The target is molybdopterin-guanine dinucleotide biosynthesis protein B from Paenibacillus, a protein involved in making the molybdenum cofactor; the sequence here may be one domain of it. The binder is a minibinder of 71 residues, built from two helices and two strands.

Target sequence: MKDTPMPSTIDRQHTPVVIQIVGYKNSGKTTLIGALLQHWSTQGKKVAVIKHDAHEFQMDHAGTDTYAHTQAGAAAIAISSATRTAIIEQHSSTLEELISRFEVGYDLILVEGFKQAHYPKIVIVADEQGISLVHELVQVKWVYNRYSSSISSNLKEITFIDAEKDGIITIIHELENYIEAQGEH

Starting binder sequence: MTRDELRAELEELLDRALDAVDDPGPLNLSLEADGIPMVISADAQDIDEAREIFREQIEEFVDEFFGEDDR

The predicted pose of the binder on its target:
Amino acid sequence: MKDTPMPSTIDRQHTPVVIQIVGYKNSGKTTLIGALLQHWSTQGKKVAVIKHDAHEFQMDHAGTDTYAHTQAGAAAIAISSATRTAIIEQHSSTLEELISRFEVGYDLILVEGFKQAHYPKIVIVADEQGISLVHELVQVKWVYNRYSSSISSNLKEITFIDAEKDGIITIIHELENYIEAQGEH
Amino acid sequence: MTRDELRAELEELLDRALDAVDDPGPLNLSLEADGIPMVISADAQDIDEAREIFREQIEEFVDEFFGEDDR
Repeated sequence: MKDTPMPSTIDRQHTPVVIQIVGYKNSGKTTLIGALLQHWSTQGKKVAVIKHDAHEFQMDHAGTDTYAHTQAGAAAIAISSATRTAIIEQHSSTLEELISRFEVGYDLILVEGFKQAHYPKIVIVADEQGISLVHELVQVKWVYNRYSSSISSNLKEITFIDAEKDGIITIIHELENYIEAQGEH
Repeated sequence: MTRDELRAELEELLDRALDAVDDPGPLNLSLEADGIPMVISADAQDIDEAREIFREQIEEFVDEFFGEDDR
């Protein structure tokens, strides 16, 4: 039995847990992200999603200038319907800036893409192409493996999850353990 | 609400928001469904490219929201 309950130590200055999900198109990202959203929503957790342009080689390199020549004052346009609001802003943002928008009131931020960023990542592997992402990226914590062939690299700090053997249940348990181990709740 | 109805609503909001944008360039689009916010960051050369990028991301979000597998 645990003897160190920590609900009273929750601090609103603590940033939400950020998890990146990286994988090629059709690797199973949608199913995994959907399952994660469904799981944490049913537990009453506040979740936000950040997505990035899939063709973003130049953005990784050119994202240092938040200035847009016609965006003096960082214009924002809000359009609403009876049920929803869309906001469009005419400026670039770093991933850190986007994450900061959810620092208060959110428990989890799922980031699809931004593969060069340094947050903990789930890498989805559906073929040999996906294996290269595991080797190229930093902070890879979990590999969600839908590829049945042997993987040639065994990095000891990465947890490999077999998608075909209760993979969704397993990755959810891994993420819950990770979130708990962050020590701030 | 169905998947197609949500997608059409989000795309209509996108089209109306982009109609108010004067110049191409870096754009952030913020949307939500049932209290789940989504922010899409893109740097597009023109509004047609931005629309294509955001429409594709909206399609992915709708699929994630409904939880359907596209494998």

The site is a stretch of target surface where two strands offer their backbones for pairing. One runs through Val49 and Lys51, the other through Ile87 and Glu89. Around them lie nonpolar side chains, including Ile77, Ile79, Ala86, Ile88, Leu98 and Phe102, and three positive ones, Lys25, Lys51 and Arg84. Glu112 adds a negative charge close to Lys51.

The starting binder answers with strand 1 (around Asn28) beside the Ile87 strand and strand 2 (around Val39) beside the Val49 strand. Helix 1 covers Ile79, Ala86 and Ile88, while helix 2 brings acidic residues to Lys25 and Lys51. No binder described here has been made or tested: structures and outcomes are all computed. Each variant below is compared with the parent, meaning the best design so far.

Is the p.Leu18Pro, p.Glu68Leu variant a weaker or stronger partner for the target? In the parent, Leu18 sits in helix 1 and rests against the target's Ile88, while Glu68, in a loop near the binder's end, only grazes Thr30 and Thr31. Weaker, the prediction says, by a plain margin, so the parent stays. Pro18 has no lasting contact with the target, and Leu68 still just brushes Thr31. Helix 1 also loses some contacts nearby, including the hydrogen bond from Glu9 to Thr83. Proline tends to disrupt helices, which may be part of the cause.

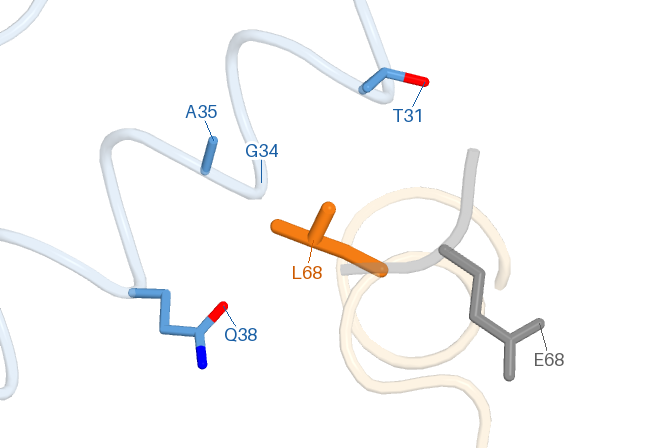
Close-up of p.Glu68Leu, with the old side chain in gray, the new one in orange and the target's Thr31, Gly34, Ala35 and Gln38 in blue. Throughout, dashed lines are the polar contacts of just the one model drawn; some don't hold up in repeat predictions, and the text doesn't count them.

Does combining p.Leu10Val, p.Asn28Asp, p.Gln57Arg and p.Arg71Leu make this binder stickier to the target? Asn28 is the busiest of the four: in strand 1, it pairs backbone to backbone with the target's Glu89, and its side chain hydrogen-bonds to Ser93 and to the backbone of His91. Gln57, in helix 2, reaches the backbone of His52. Leu10 lightly meets Arg84, and Arg71 has no steady contact. No, much less sticky, by prediction. The parent stays, and the variant has no reliable modelled pose from which to read new contacts. One possible factor is the negative charge that Asp28 brings close to Glu89.

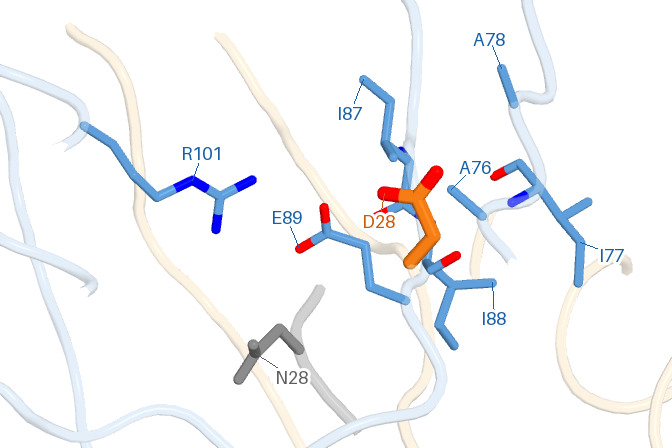
Close-up of p.Asn28Asp, laid onto the parent's pose, with the target's Ala76, Ile77, Ala78, Ile87, Ile88, Glu89 and Arg101.

Does the p.Leu31Pro, p.Asp70His variant retain less affinity for the target than the parent? Leu31 lies in strand 1 with its side chain against the target's Ala86. Asp70, near the end of the chain, makes slight contact with Thr31. Yes, it is predicted to retain far less, and neither substitution is kept. The model cannot settle on how this variant docks, so its contacts stay unknown. Proline often disturbs the middle of a strand, and that may matter here, though the two substitutions are not tested apart.

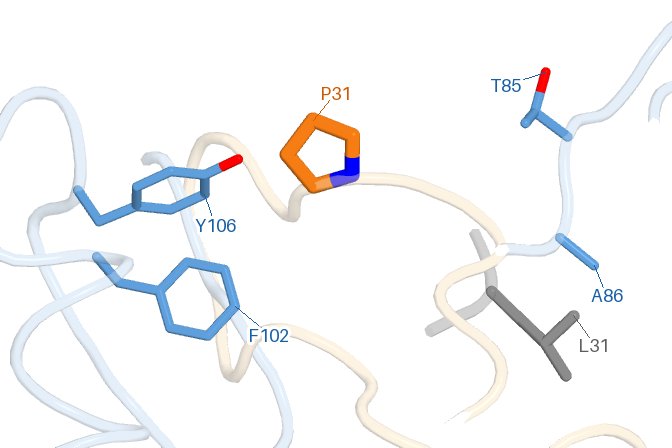
Close-up of p.Leu31Pro, laid onto the parent's pose, with the target's Thr85, Ala86, Phe102 and Tyr106.

True or false: p.Arg16Pro with p.Ser41Phe would boost the binder's affinity for the target. Arg16, in helix 1, lies along the target's Ile79 and hydrogen-bonds to the backbone of Ser80. Ser41, in strand 2, pairs through its backbone with Lys51 and Asp53. False; predicted affinity drops a long way, and the parent is unchanged. No trustworthy pose shows what the new residues do. Phe41 is much bulkier than serine and may crowd the strand pairing, but Pro16 could be equally to blame.

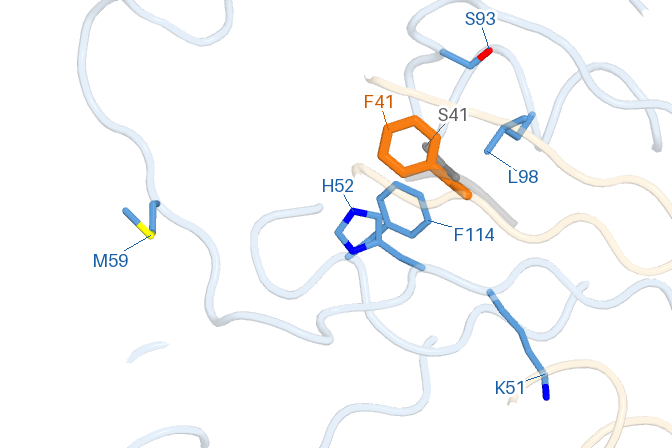
Close-up of p.Ser41Phe, with the target's Lys51, His52, Met59, Ser93, Leu98 and Phe114.

Is the p.Glu32Leu, p.Val39Thr variant a weaker or stronger partner for the target? Glu32, in strand 1, hydrogen-bonds through its backbone to the target's Arg84. Val39, in strand 2, pairs with Val49 and Lys51 and sets its side chain against Phe102. Much weaker, according to the prediction, so both original residues remain. The binding pose is too uncertain to compare contacts. Thr39 is more polar than valine, which may suit the nonpolar Phe102 less well; Leu32 also gives up a negative charge near Arg84.

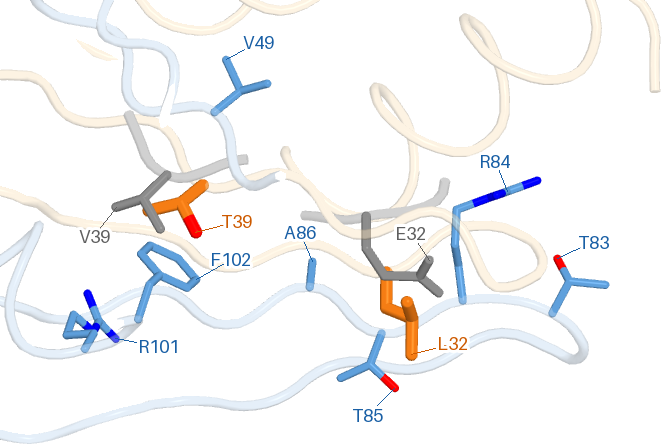
Close-up of p.Val39Thr and p.Glu32Leu, laid onto the parent's pose, with the target's Val49, Thr83, Arg84, Thr85, Ala86, Arg101 and Phe102.

Does p.Asp23Asn with p.Glu68Pro make this binder stickier to the target? Both positions are in loops at the rim. Asp23 has faint contact with the target's His69 and Gln90, and Glu68 with Thr30 and Thr31. Yes, stickier by prediction, and both substitutions carry forward into the new parent. Asn23 keeps a light touch on Gln90, while Pro68 now rests against Ala35. That small nonpolar contact may help, although Phe61 loses its contact with Lys51, and the contacts alone don't show which substitution matters.

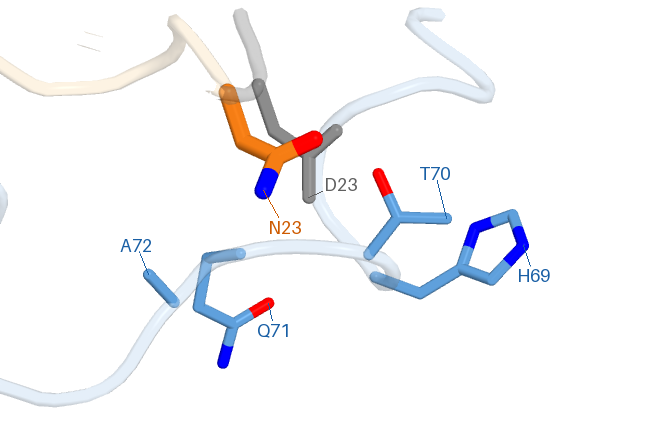
Close-up of p.Asp23Asn, with the target's His69, Thr70, Gln71 and Ala72.

Does the p.Glu9Met, p.Leu27Met variant retain less affinity for the target than the parent? Glu9, in helix 1, forms a salt bridge with the target's Arg84. Leu27, in strand 1, covers Ile88 and Gln90. Yes, far less is predicted to remain, and the parent holds its place. Met27 touches the same two residues as leucine did. Met9 still lies on Arg84 but, being uncharged, cannot form the salt bridge, a likely part of the loss. Asp34 picks up a salt bridge to Arg84, yet Leu13 and Arg16 lose contacts around Ser80.

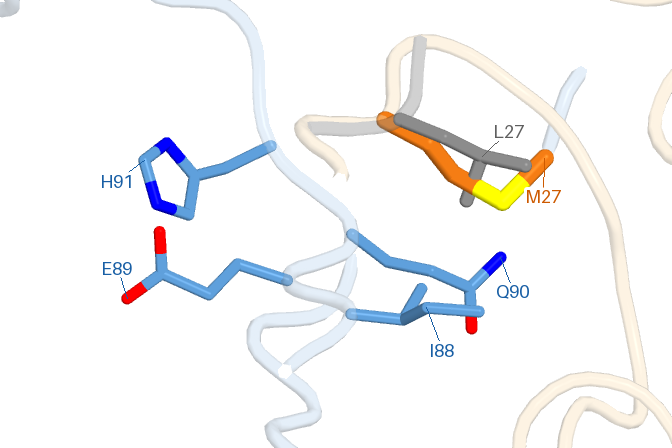
Close-up of p.Leu27Met, with the target's Ile88, Glu89, Gln90 and His91.

True or false: combining p.Glu9Tyr, p.Asn28Tyr, p.Val39Thr and p.Gln45Tyr would boost the binder's affinity for the target. Glu9 is bonded to the target's Arg84 by opposite charge. Asn28 pairs with Glu89 and hydrogen-bonds to Ser93 and the backbone of His91. Val39 pairs with Val49 and Lys51 and covers Phe102, and Gln45 sits in a loop without steady contact. False; predicted affinity falls steeply, and none of the four is kept. With no dependable pose, the new contacts can't be described. Tyr9 lacks the negative charge that Arg84 meets in the parent, one plausible cost among several.

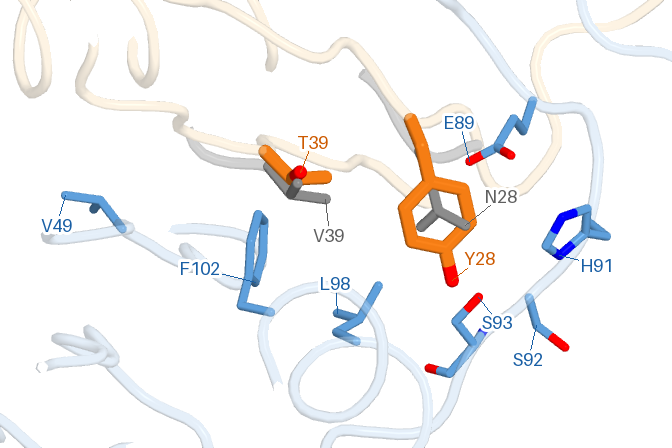
Close-up of p.Asn28Tyr and p.Val39Thr, laid onto the parent's pose, with the target's Val49, Glu89, His91, Ser92, Ser93, Leu98 and Phe102.

Is the p.Leu13Gln, p.Val21Ala variant a weaker or stronger partner for the target? Leu13 is central to helix 1, lying over the target's Ile79, Ser80, Ser81, Arg84 and Ala86. Val21, just past the helix, covers Ile88 and Gln90. Far weaker, the model predicts, and the parent keeps both residues. The variant's placement on the target is unclear, so any explanation is indirect. Glutamine is polar where leucine meets Ile79 and Ala86, a probable handicap, while Ala21 offers less side chain to cover Ile88.

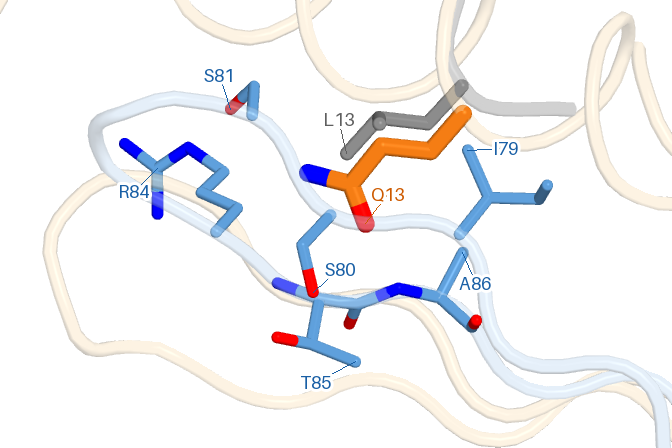
Close-up of p.Leu13Gln, laid onto the parent's pose, with the target's Ile79, Ser80, Ser81, Arg84, Thr85 and Ala86.

Does p.Ala17Gln with p.Glu60Met make this binder stickier to the target? Ala17 is a small helix 1 residue against the target's Ile88. Glu60, in helix 2, forms a salt bridge with Lys51, although the target's Glu112, of like charge, is close by. No, far less sticky in the prediction, and the parent stands. Again the pose is too doubtful to show replacement contacts. Gln17 is larger and more polar than alanine, a likely poor match for Ile88, but Met60 also removes a charge that pairs with Lys51.

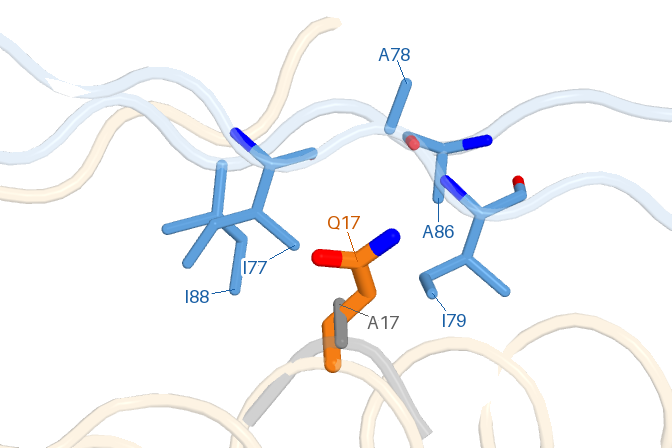
Close-up of p.Ala17Gln, laid onto the parent's pose, with the target's Ile77, Ala78, Ile79, Ala86 and Ile88.

Does the p.Met38Val, p.Val39Ile variant retain less affinity for the target than the parent? These neighbors sit in strand 2. Met38 lies against the target's Val49 and Lys51; Val39 pairs with the same two residues through its backbone and touches Phe102 with its side chain. No, it is predicted to hold more, and both substitutions join the parent. Val38 keeps the contacts of the old methionine. Ile39 keeps the backbone pairing and now reaches Leu98 and Arg101 as well as Phe102, probably because isoleucine is slightly larger than valine and just as nonpolar.

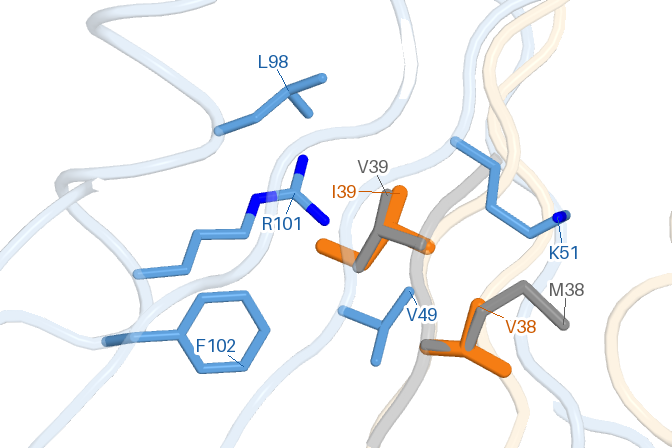
Close-up of p.Val39Ile and p.Met38Val, with the target's Val49, Lys51, Leu98, Arg101 and Phe102.

True or false: p.Ser30Tyr with p.Ile40Phe would boost the binder's affinity for the target. Ser30, in strand 1, pairs through its backbone with the target's Ile87. Ile40, in strand 2, lies against Lys51. False; affinity is predicted to go down, plainly though not drastically, and the parent remains. Yet Tyr30 keeps the pairing and adds hydrogen bonds to Glu89 and Arg101, and Phe40 still covers Lys51. A few contacts slip elsewhere, such as Pro26 against His91, but the contacts don't really explain this result. More contacts need not mean better predicted binding.

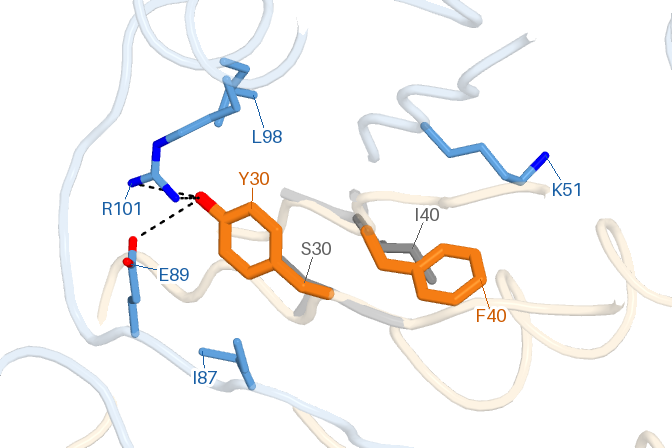
Close-up of p.Ser30Tyr and p.Ile40Phe, with the target's Lys51, Ile87, Glu89, Leu98 and Arg101.

Is the p.Val21Ile, p.Glu64Met variant a weaker or stronger partner for the target? Val21 covers the target's Ile88 and Gln90. Glu64, in helix 2, rests on Thr30 and Ile33 and forms a salt bridge with Lys51, with Glu112 again nearby. Weaker, by a plain predicted margin, so neither substitution is adopted. Ile21 shifts to Ile77 and Gln90, and Met64 leans on Ile33 and Leu37. Methionine carries no charge, so the salt bridge to Lys51 is gone, which may outweigh the added nonpolar contact. Glu9 loses its salt bridge to Arg84 too.

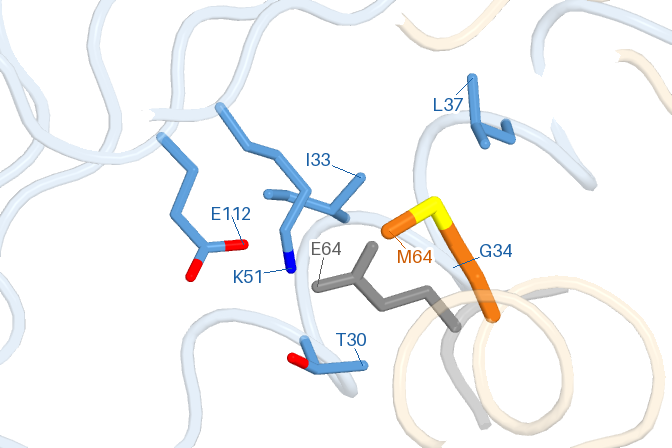
Close-up of p.Glu64Met, with the target's Thr30, Ile33, Gly34, Leu37, Lys51 and Glu112.

Does combining p.Leu13Trp, p.Asn28Ile, p.Glu32Asp and p.Glu60Trp make this binder stickier to the target? Leu13 covers the target's Ile79, Ser80, Arg84 and Ala86. Asn28 pairs with Glu89 and hydrogen-bonds to Ser93. Glu32 holds Arg84 through a salt bridge and a backbone hydrogen bond, and Glu60 forms a salt bridge with Lys51. No, much less sticky, the prediction says, and the parent is untouched. The docked arrangement is lost to view, so no single culprit emerges. Trp60, for one, has no charge to offer Lys51.

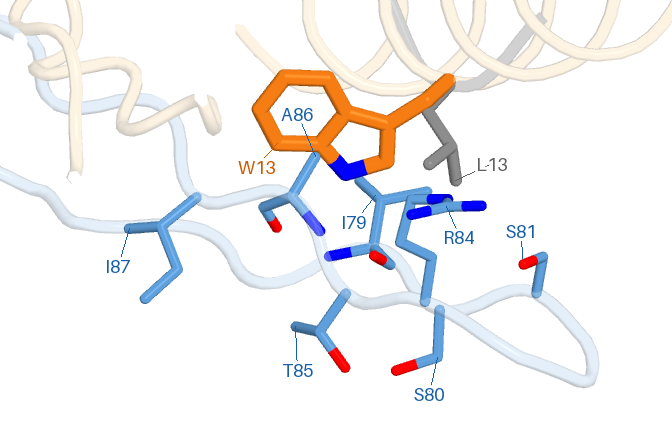
Close-up of p.Leu13Trp, laid onto the parent's pose, with the target's Ile79, Ser80, Ser81, Arg84, Thr85, Ala86 and Ile87.

Does the variant with p.Pro24Ala, p.Ala33Val, p.Ile40Met and p.Ser41Thr retain less affinity for the target than the parent? Pro24, in a loop, has no steady contact, and Ala33, in strand 1, just meets the target's Arg84. In strand 2, Ile40 lies on Lys51, and Ser41 pairs with Lys51 and Asp53. No, it holds more by prediction, and all four substitutions enter the new parent. The first three positions keep much the same contacts. Thr41 keeps the pairing and adds a side-chain hydrogen bond to the backbone of Asp53, a likely but unproven contributor.

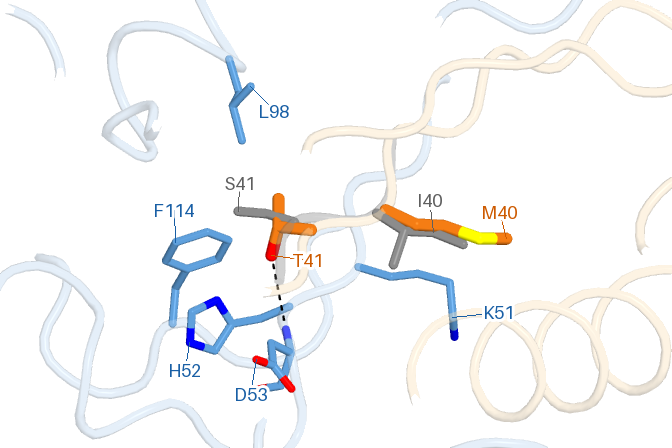
Close-up of p.Ser41Thr and p.Ile40Met, with the target's Lys51, His52, Asp53, Leu98 and Phe114.

True or false: combining p.Leu6Phe, p.Leu27Gln, p.Val38Ala and p.Glu64Lys would boost the binder's affinity for the target. Leu6, early in helix 1, has a passing contact with the target's Arg84. Leu27 covers Ile88 and Gln90, Val38 lies against Val49 and Lys51, and Glu64 forms a salt bridge with Lys51. False; a large drop in affinity is predicted, and the parent stays as it is. No firm pose is available for the variant. Lys64 puts a positive charge where the target already has Lys51, so repulsion is a reasonable suspect, alongside three other changes.

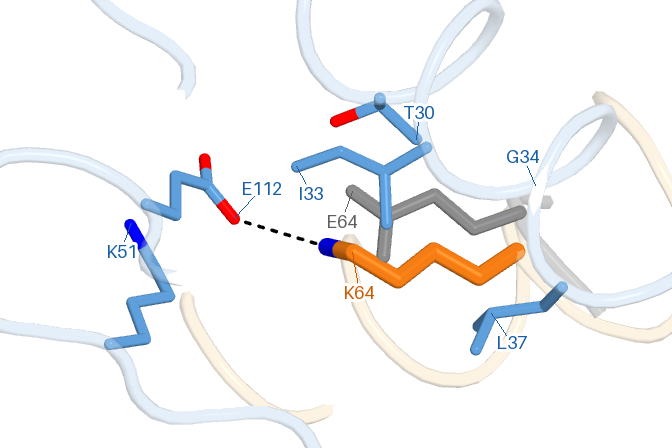
Close-up of p.Glu64Lys, with the target's Thr30, Ile33, Gly34, Leu37, Lys51 and Glu112.

Is the p.Ile39Leu, p.Thr41Phe variant a weaker or stronger partner for the target? Ile39 pairs with the target's Val49 and Lys51 and covers Leu98 and Phe102. Thr41 pairs with Lys51 and Asp53, and its side chain hydrogen-bonds to the backbone of Asp53. Far weaker, by prediction, so isoleucine and threonine remain. Leu39 keeps its pairing and even adds contact with Ile50. Phe41 turns to His52 and loses both links to Asp53; with no hydroxyl, it cannot replace threonine's side-chain bond. That loss is the likelier reason, though the pair is not separated.

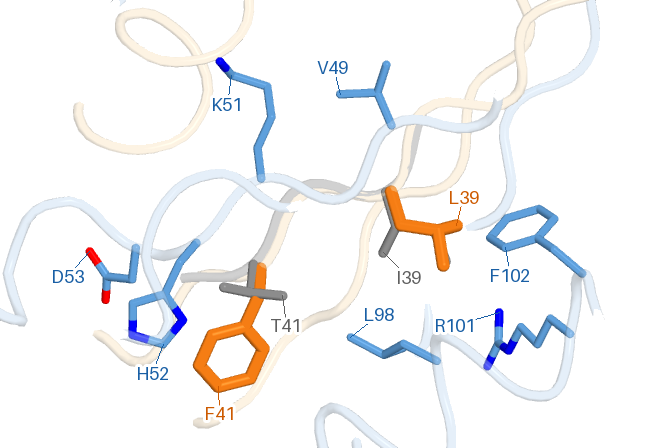
Close-up of p.Ile39Leu and p.Thr41Phe, with the target's Val49, Lys51, His52, Asp53, Leu98, Arg101 and Phe102.

The best design overall is therefore the parent of that last comparison. It carries p.Asp23Asn, p.Pro24Ala, p.Ala33Val, p.Met38Val, p.Val39Ile, p.Ile40Met, p.Ser41Thr and p.Glu68Pro, and is predicted to bind far better than the starting binder.

Final binder sequence: MTRDELRAELEELLDRALDAVDNAGPLNLSLEVDGIPVIMTADAQDIDEAREIFREQIEEFVDEFFGPDDR

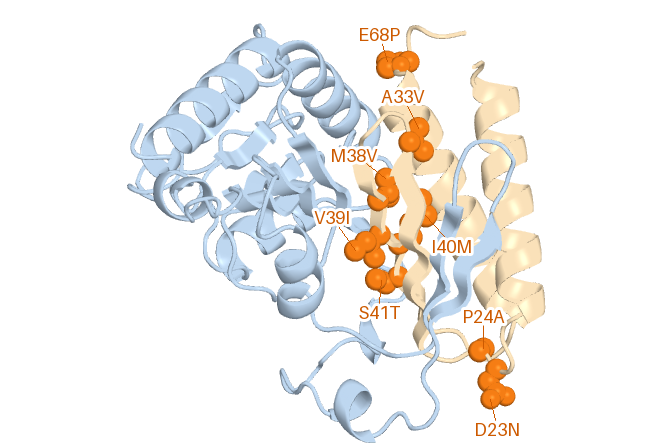
The whole final complex, with the target in pale blue, the binder in pale orange and the side chains that differ from the start as orange spheres.

What does this target want from a binder? The predictions favor two strands that pair with its exposed strands, framed by nonpolar contacts and well-placed negative charges. Since every variant combines substitutions, these lessons are leanings, not proofs.

In strand 2, position 39 favors a nonpolar, branched side chain facing Leu98 and Phe102: isoleucine arrives in an improved design, while both variants with threonine fare far worse. Position 41 favors a small residue with a hydroxyl near Asp53; phenylalanine appears there twice, each time with a large predicted loss. In strand 1, Asn28 looks worth keeping, since aspartate, tyrosine and isoleucine all come with large losses.

On helix 1, the predictions favor leucine at 13 over Ile79 and Ala86, and small alanine at 17 against Ile88. They also favor glutamate at 9, facing Arg84. On helix 2, glutamates at 60 and 64 suit Lys51 despite nearby Glu112; every variant that replaces either one is predicted to be worse.

What to avoid, then, is proline within helix 1 or the middle of strand 1, polar side chains against the nonpolar patches, and loss of the negative charges facing Arg84 and Lys51. The rim is more forgiving: loop changes at 23, 24 and 68 all feature in improved designs. And extra contacts, like those of Tyr30, are no guarantee of stronger predicted binding.